Fitting a minibinder to a putative adenylate kinase

An exposed patch of greasy side chains among charged ones poses a chemical problem: a binder must shut water out of the first without stranding the second. The site here is such a patch, on a putative adenylate kinase from a Candidatus Woesearchaeota archaeon. Every structure and every shift in binding below comes from computation, not measurement.

Target sequence: MKFFKTIVITGTPGTGKTLLAKKLSLLLDYAYFDVNSFIKKAHIYISFDRKRRSYVVDEAELARELAKVRKKAVQEGQEDTIRQLSNEPNRRSDLGIIFDSHLSHFLPAGKADLCIVARCGLKTLQKRLQARGYPAAKVRENLEAEIFEVCLSEARELGHNVLEFDTTCAAAADVGGLAARIRRLVCTRSGLGSL

Starting binder: RKRRKIREAMRQLRKGYIKYRRATRRGHDGEDGRRRRRERMKMLVRLAEELLKALESSDGKSEDGKIVKEVLKELLEFIEKRLERRERR

A model of the two together, with the target as the first chain:
């Protein structure tokens, strides 16, 4: 289905990517897919890091499994498919799907129309991570990841069509503007048909 | 200039950090994997020291810049401790 659109939202934990993904899902009337929950349910990991309390993910397997999820969503456009693969109750959508995780960019670039990388100022990120009650080592690791642009670099290396969105001071109007920009970009790709 | 030097040092460190993180995240534990991880840790220390020197020689006093310096110092301490443990084998 050429009109069905796939958006990947990624970013360092604490940048507000999940809030952004959920708001865009509502504004665009796209389905929302929680990739982190899916990784746990489908056991897409090599090991569990007890110090970080996080899974070490098999990236190649994740890429394959996310491609399967996207394929089913495109073919069926069905709420049932998304419910079966996610913990979240999901709106049905024949318009598109949004994948949400700091690992969402491992969906193959050819399967995504746009990759949004949520960014955040370092002071704000530090405060957000501390408010989550993360141990100091986990706060430092996430600050490192944002400083060294791990999500952004990986998304670009994988060949995604990347758009950065700064969540530091973003208001509802800024997200609305992003939704409007997304509609223009994906509409152009979906078939204005000009030579 | 100093800004150009900082940007280049940051670019090199970023590449090194991603290679280090990829090796750690994939959890490869063979003798070759451990050797490769040690090599990447040593490179990361060198690149982080280079960037820290460039940042300290800069007049930049931004709040984000202070956080970057603090994170780099903590990263260096963490990596150097791990290199010492591995070299005692």
């Amino acid at each position: 289905m050429k009109f069905f659109k796939t958006i990947v939202i990624t970013g360092t934990p604490g940048t507000g990517k999940t809030l952004l993904a959920k708001k865009l899902s509502l504004l665009l009337d796209y389905a929302y897919f929680d990739v982190n929950s899916f990784i746990k349910k489908a056991h897409i990991y090599i090991s569990f890091d007890r110090k970080r309390r996080s899974y070490v993910v098999d990236e190649a397997e994740l890429a394959r499994e996310l491609a399967k999820v996207r394929k089913k969503a495109v073919q069926e456009g069905q709420e049932d498919t998304i419910r079966q693969l996610s913990n979240e109750p999901n709106r049905r959508s024949d318009l598109g799907i949004i994948f949400d995780s700091h690992l969402s960019h491992f969906l193959p670039a050819g399967k995504a129309d746009l990759c949004i990388v949520a960014r955040c100022g370092l002071k704000t990120l530090q405060k957000r991570l501390q408010a989550r009650g993360y141990p100091a080592a986990k706060v430092r690791e996430n600050l490192e990841a944002e400083i060294f642009e791990v999500c952004l670099s990986e998304a670009r290396e994988l060949g995604h069509n990347v758009l950065e969105f700064d969540t530091t001071c973003a208001a509802a109007a800024d997200v609305g503007g992003l939704a409007a920009r997304i509609r223009r970009l994906v509409c152009t790709r979906s078939g204005l048909g000009s030579l | 200039r100093k800004r150009r030097k900082i940007r280049e040092a940051m670019r090199q460190l970023r590449k090194g950090y991603i290679k280090y993180r990829r090796a750690t995240r994939r959890g490869h534990d063979g003798e070759d994997g451990r050797r490769r991880r040690r090599e990447r840790m040593k490179m990361l220390v060198r690149l982080a020291e280079e960037l820290l020197k460039a940042l300290e020689s800069s007049d930049g006093k931004s709040e984000d810049g202070k956080i970057v310096k603090e994170v780099l110092k903590e990263l260096l301490e963490f990596i150097e401790k791990r290199l010492e443990r591995r070299e005692r084998r």

The binder has 89 residues, so higher numbers always belong to the target, and lower ones are the binder's unless stated. Its first and third helices face the site. Each mutant is compared with the parent sequence, the best design so far.

Tyr17, in the first helix, hydrogen-bonds to Glu144 and lies against Phe148 and Val150. Val71, in the third, touches Leu143, Glu144 and Ile147. Are Y17N and V71F together likely to harm binding? Yes, severely, in the prediction. No reliable pose emerges, perhaps because asparagine covers too little while phenylalanine crowds its neighbours.

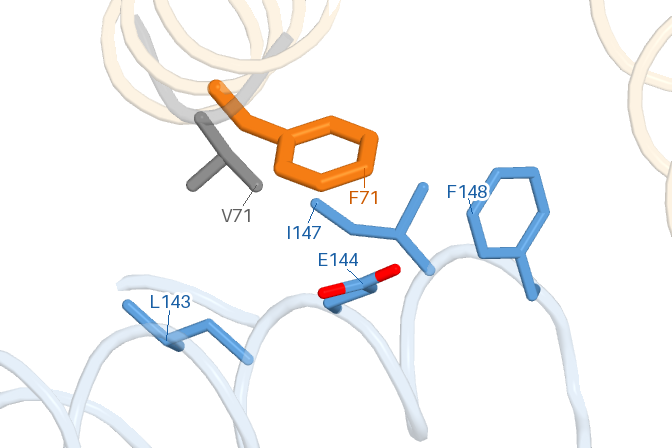
V71F beside target Leu143, Glu144, Ile147 and Phe148, with the old side chain gray, the new one orange and the target blue. Each close-up shows one of several predicted models, with close polar atoms joined by dashes; a bond that most other predictions lack is treated as absent in the text.

Besides Tyr17's contacts, Ile67 rests on Leu122 and Lys123, and Glu74 on Arg140. Is predicted binding worse or better with Y17P, I67L and E74N? Worse. Leu67 also reaches Gln126, but Pro17 and Asn74 lose hold and the binder shifts. Proline may both distort the helix and uncover the patch.

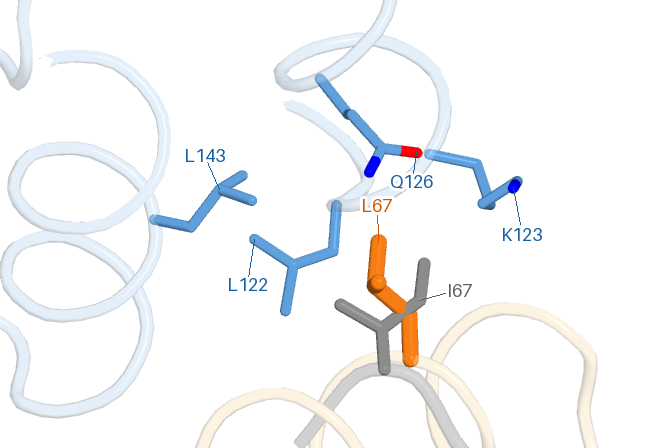
I67L beside target Leu122, Lys123, Gln126 and Leu143.

Neither Arg34, in the second helix, nor Phe78, in the third, steadily touches the target. With R34K and F78D, is the binder expected to become less sticky? No, stickier, and both changes enter the parent sequence. Lys34 stays clear, while Asp78 forms a salt bridge with Arg140, the likelier source of the gain.

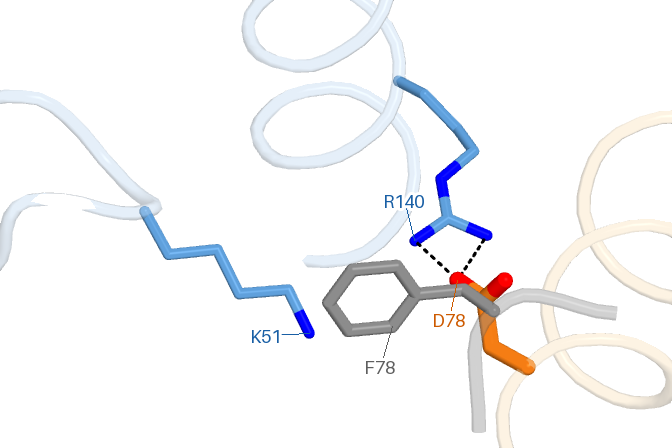
F78D beside target Lys51 and Arg140.

Met10 touches Ile147 and Phe148, Leu13 touches Phe148, and Val68 touches Ile147. Does M10H with L13Y and V68A rate better, worse or a tie? Worse, as modelled. Tyr13 and Ala68 keep their partners and His10 hydrogen-bonds to the Ile147 backbone, but Arg14 loses its bond there and His10 leaves Phe148. Thinner nonpolar cover may be the cost.

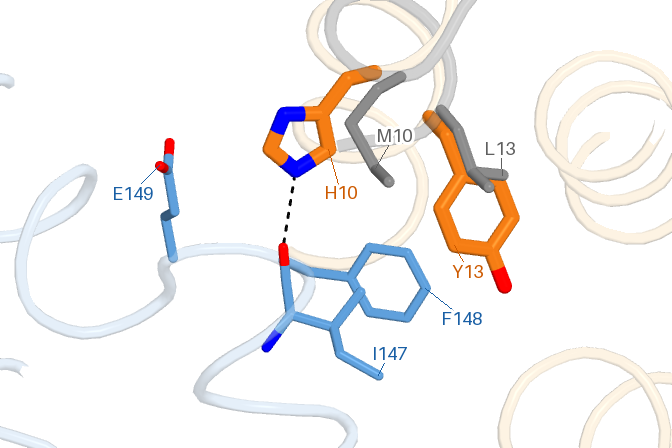
M10H and L13Y beside target Ile147, Phe148 and Glu149.

M10N replaces the same methionine, and E63W a glutamate that grazes Lys123. Would dropping this mutant mean missing a better binder? No, predicted binding falls steeply. Trp63 rests on Lys123, and Asn10 takes over Arg14's bond to the Ile147 backbone but gives up methionine's packing. That bond seems a poor substitute for nonpolar contact.

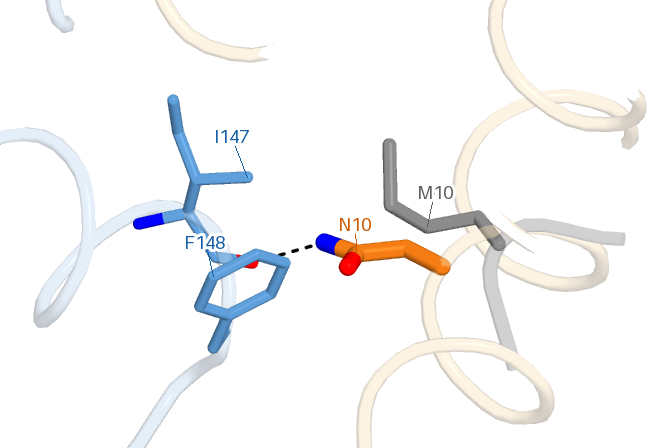
M10N beside target Ile147 and Phe148.

Tyr17 and Val71 flank Glu144, and Glu74 pairs with Arg140. Is complex formation favoured or disfavoured by Y17K, V71E and E74D? Strongly disfavoured, by computation. The binder finds no dependable placement, plausibly because charges now face greasy surface and Glu71 would sit near Glu144.

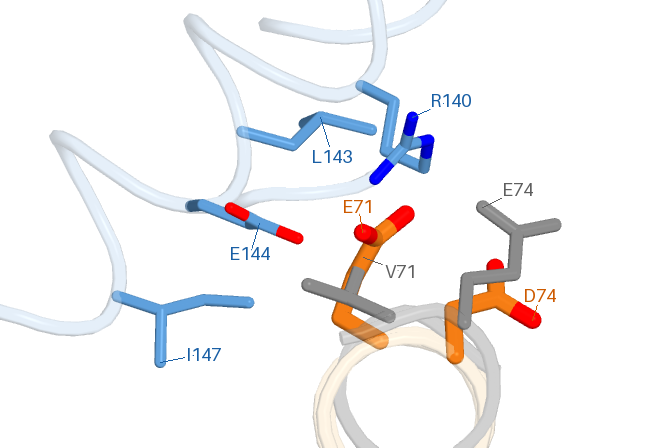
V71E and E74D beside target Arg140, Leu143, Glu144 and Ile147.

Met10 still lies on Ile147 and Phe148, and Leu72 on Phe148. Are M10Y and L72I likely to be harmful? No, they are predicted to help, and both are kept. Ile72 holds Phe148, while Tyr10 packs on both of methionine's partners and takes over the Ile147 backbone bond. Unlike histidine or asparagine, it does both jobs, which may explain the gain.

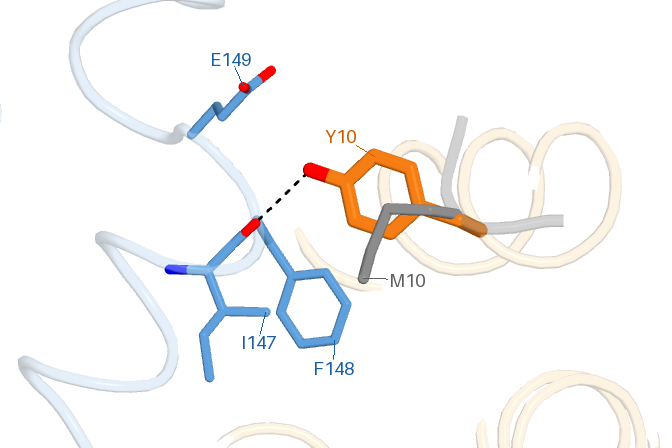
M10Y beside target Ile147, Phe148 and Glu149.

Arg14 lies along Phe148 and pairs with Glu149, while Glu74 leans on Arg140. Is modelled binding worse or better with R14A and E74A? Worse. Both alanines still touch the target, but the Glu149 salt bridge goes, as does Asp78's to Arg140. Lost charge pairing is the likely reason.

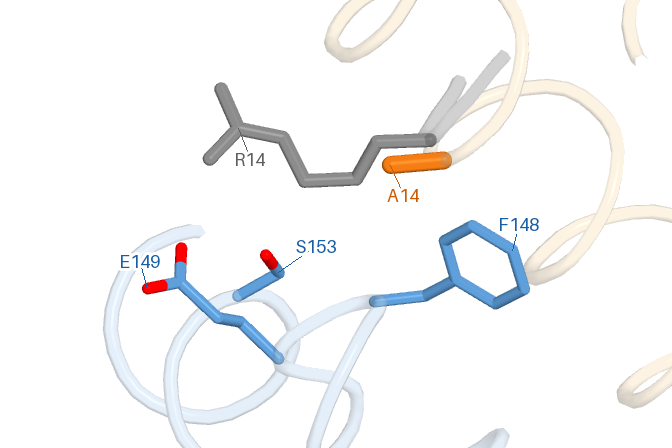
R14A beside target Phe148, Glu149 and Ser153.

R14A again removes Glu149's partner, now with G16Y at a position without contacts and Y17F at the tyrosine bonded to Glu144. Is the binder predicted to become less sticky? Yes. Phe17 keeps the ring's packing without the hydrogen bond, and Tyr16 makes no lasting contact. Salt bridges from positions 14, 25 and 78 vanish, so the blame need not fall on Phe17.

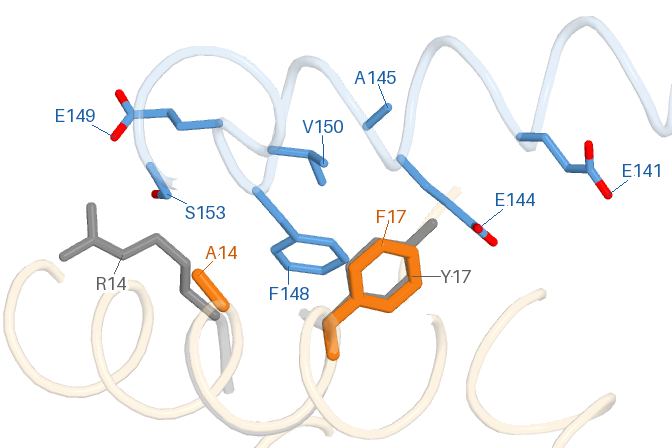
Y17F and R14A beside target Glu144, Phe148, Glu149 and Val150.

Arg14 pairs with Glu149, and Glu74 and Asp78 both meet Arg140. Better, worse or a tie for R14E, E74K and D78S? Far worse, in the prediction. Glu14 hydrogen-bonds to Ser153 but sits near Glu149, Lys74 lies against Arg140, and Ser78 loses contact. Attraction probably turns to repulsion at both ends of the patch.

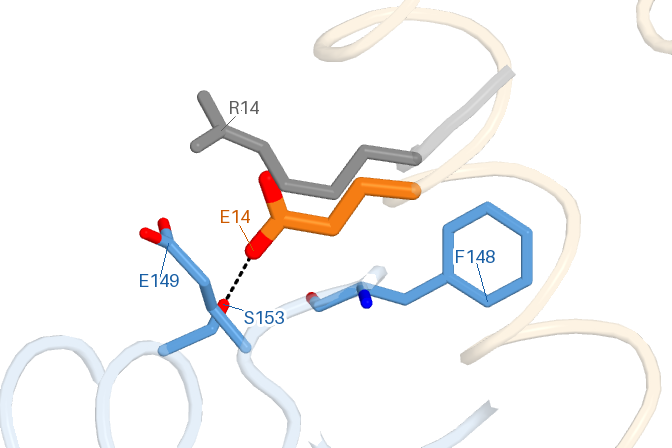
R14E beside target Phe148, Glu149 and Ser153.

Tyr10, Leu13 and Tyr17 all touch Phe148, and the tyrosines also make hydrogen bonds. Would discarding Y10H with L13F and Y17F forfeit a better binder? No, computed binding declines. All still reach Phe148, but His10 keeps only its backbone bond to Ile147, and Phe17 leaves Glu144. The rings may simply fit less closely.

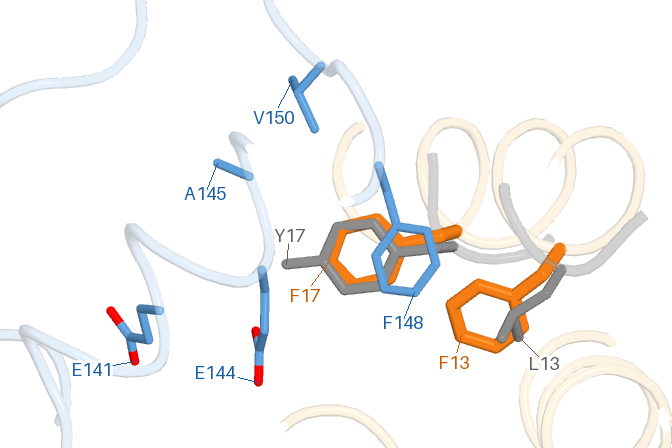
Y17F and L13F beside target Glu144, Ala145, Phe148 and Val150.

Tyr17, Val71 and Leu75 all contact Glu144. Do Y17H, V71Q and L75Y favour or disfavour the complex? They are predicted to disfavour it. Tyr75 adds Phe148, but His17 retains only Phe148, Gln71 trades Glu144 for Arg140, and Asp78 loses its salt bridge. Polar side chains seem ill suited to positions 17 and 71.

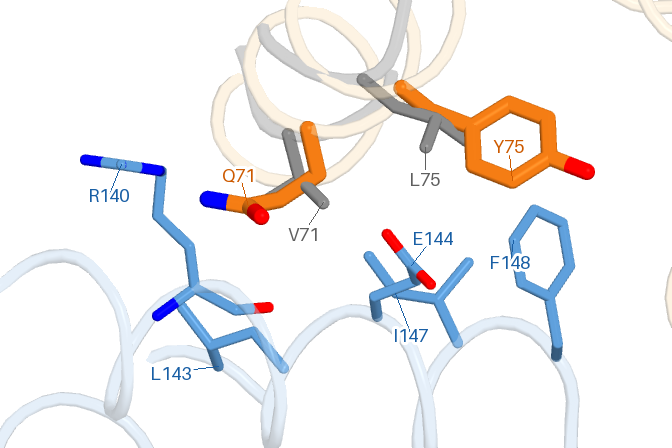
V71Q and L75Y beside target Arg140, Glu144, Ile147 and Phe148.

Along the first helix, Tyr17 bonds to Glu144, Arg21 to the Glu141 backbone, and Arg25 pairs with target Glu59 and Glu154. Are Y17F, R21F and R25H likely to hurt? No, predicted binding improves, and all three join the parent sequence. Phe17 keeps the packing, Phe21 covers Ala145 and Val150, and His25 hydrogen-bonds to target Arg52 and touches Glu141. Arg22 takes over the glutamates, helped by Arg26, so the binder apparently gains nonpolar cover without sacrificing charge pairing.

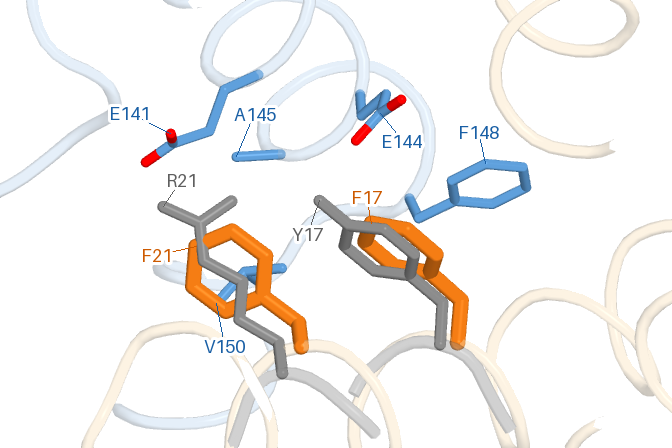
Y17F and R21F beside target Glu144, Ala145, Phe148 and Val150.

Leu13 touches Phe148, Ile18 brushes the stretch around Val150, and Glu31 sits in a loop without contacts. Is binding expected to be worse or better with L13Y, I18V and E31A? Worse. Val18 settles on Val150 and Ala31 stays clear, but Tyr13 leaves Phe148 and His25 loses its side-chain hold on target Arg52. Either loss could matter.

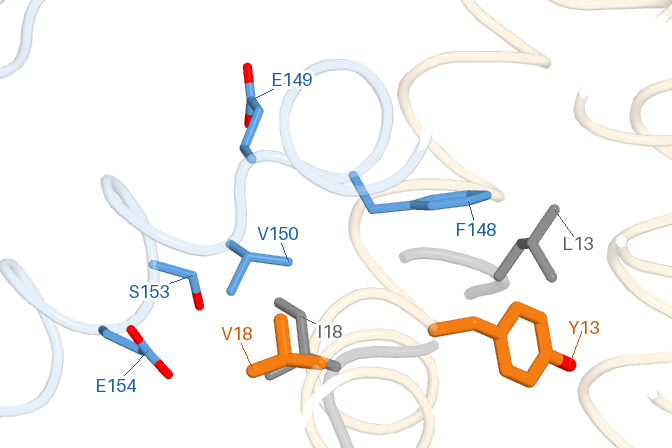
I18V and L13Y beside target Phe148, Glu149, Val150 and Ser153.

Leu13 meets Phe148, His25 holds target Arg52, and Glu63 skims Lys123. With L13Y, H25R and E63D, does the modelled binder become less sticky? Yes, much less. Tyr13 and Asp63 make no steady contact. Arg25 regains target Glu59 and Glu154, but Arg22, Arg26 and His28 each lose a link to those glutamates, suggesting competition for the same partners.

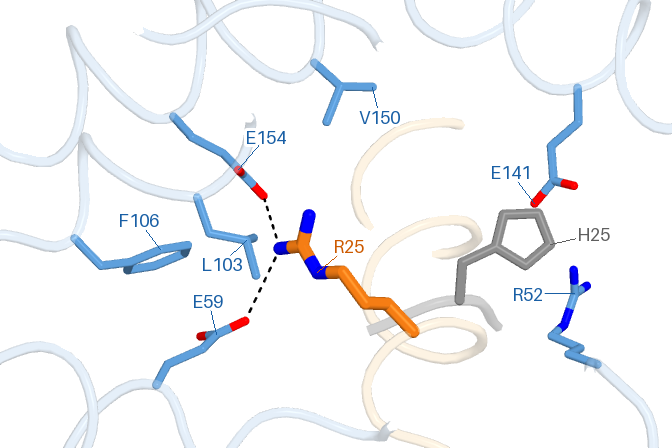
H25R beside target Arg52, Glu59, Leu103 and Glu154.

Ile18 only brushes the target, while His25 bonds to target Arg52. Does I18V with H25R rate better, worse or a tie? Far worse, as predicted. Val18 remains marginal, and Arg25 again abandons target Arg52 for the glutamates, at the expense of Arg26 and His28. The repeated pattern implicates position 25, though it is never changed alone.

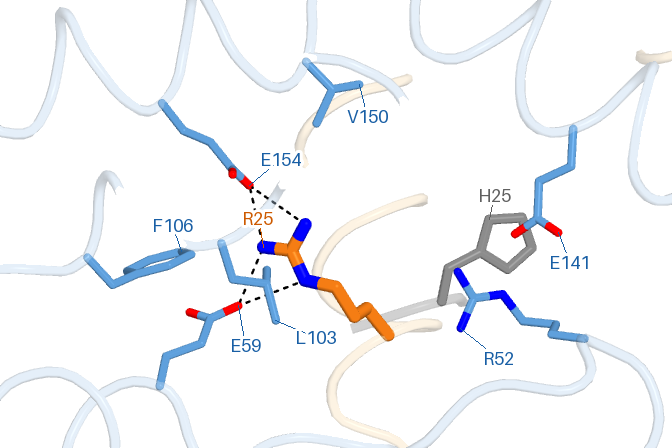
H25R beside target Arg52, Glu59, Glu141 and Glu154.

The best design overall carries M10Y, Y17F, R21F, R25H, R34K, L72I and F78D. Its modelled interface is confident, and it is predicted to bind far better than the start.

Final binder: RKRRKIREAYRQLRKGFIKYFRATHRGHDGEDGKRRRRERMKMLVRLAEELLKALESSDGKSEDGKIVKEVIKELLEDIEKRLERRERR

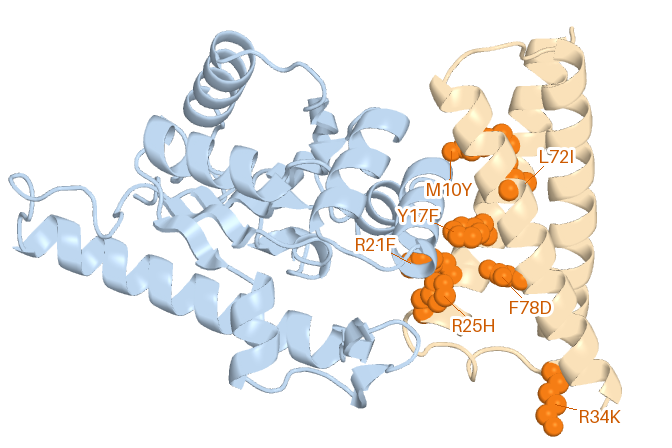
The final complex, target pale blue and binder pale orange, with side chains that differ from the start as orange spheres.

What does this target want? The predictions favour nonpolar cover over Ile147, Phe148 and Val150: tyrosine at binder position 10, which also bonds to the backbone, large aromatic rings at 17 and 21, and aliphatic side chains at 13, 68, 71 and 72, with Ile67 on Leu122 nearby. Around that core they favour Arg14 opposite Glu149, acids at 74 and 78 opposite Arg140, and histidine at 25 against target Arg52, leaving target Glu59 and Glu154 to Arg22 and Arg26.

They disfavour smaller polar residues at 10, polar or charged ones at 17 and 71, proline at 17, bulky rings at 13 and 71, like charges facing Glu149 or Arg140, and arginine's return to position 25. Since the changes always come in groups, each single preference remains an inference.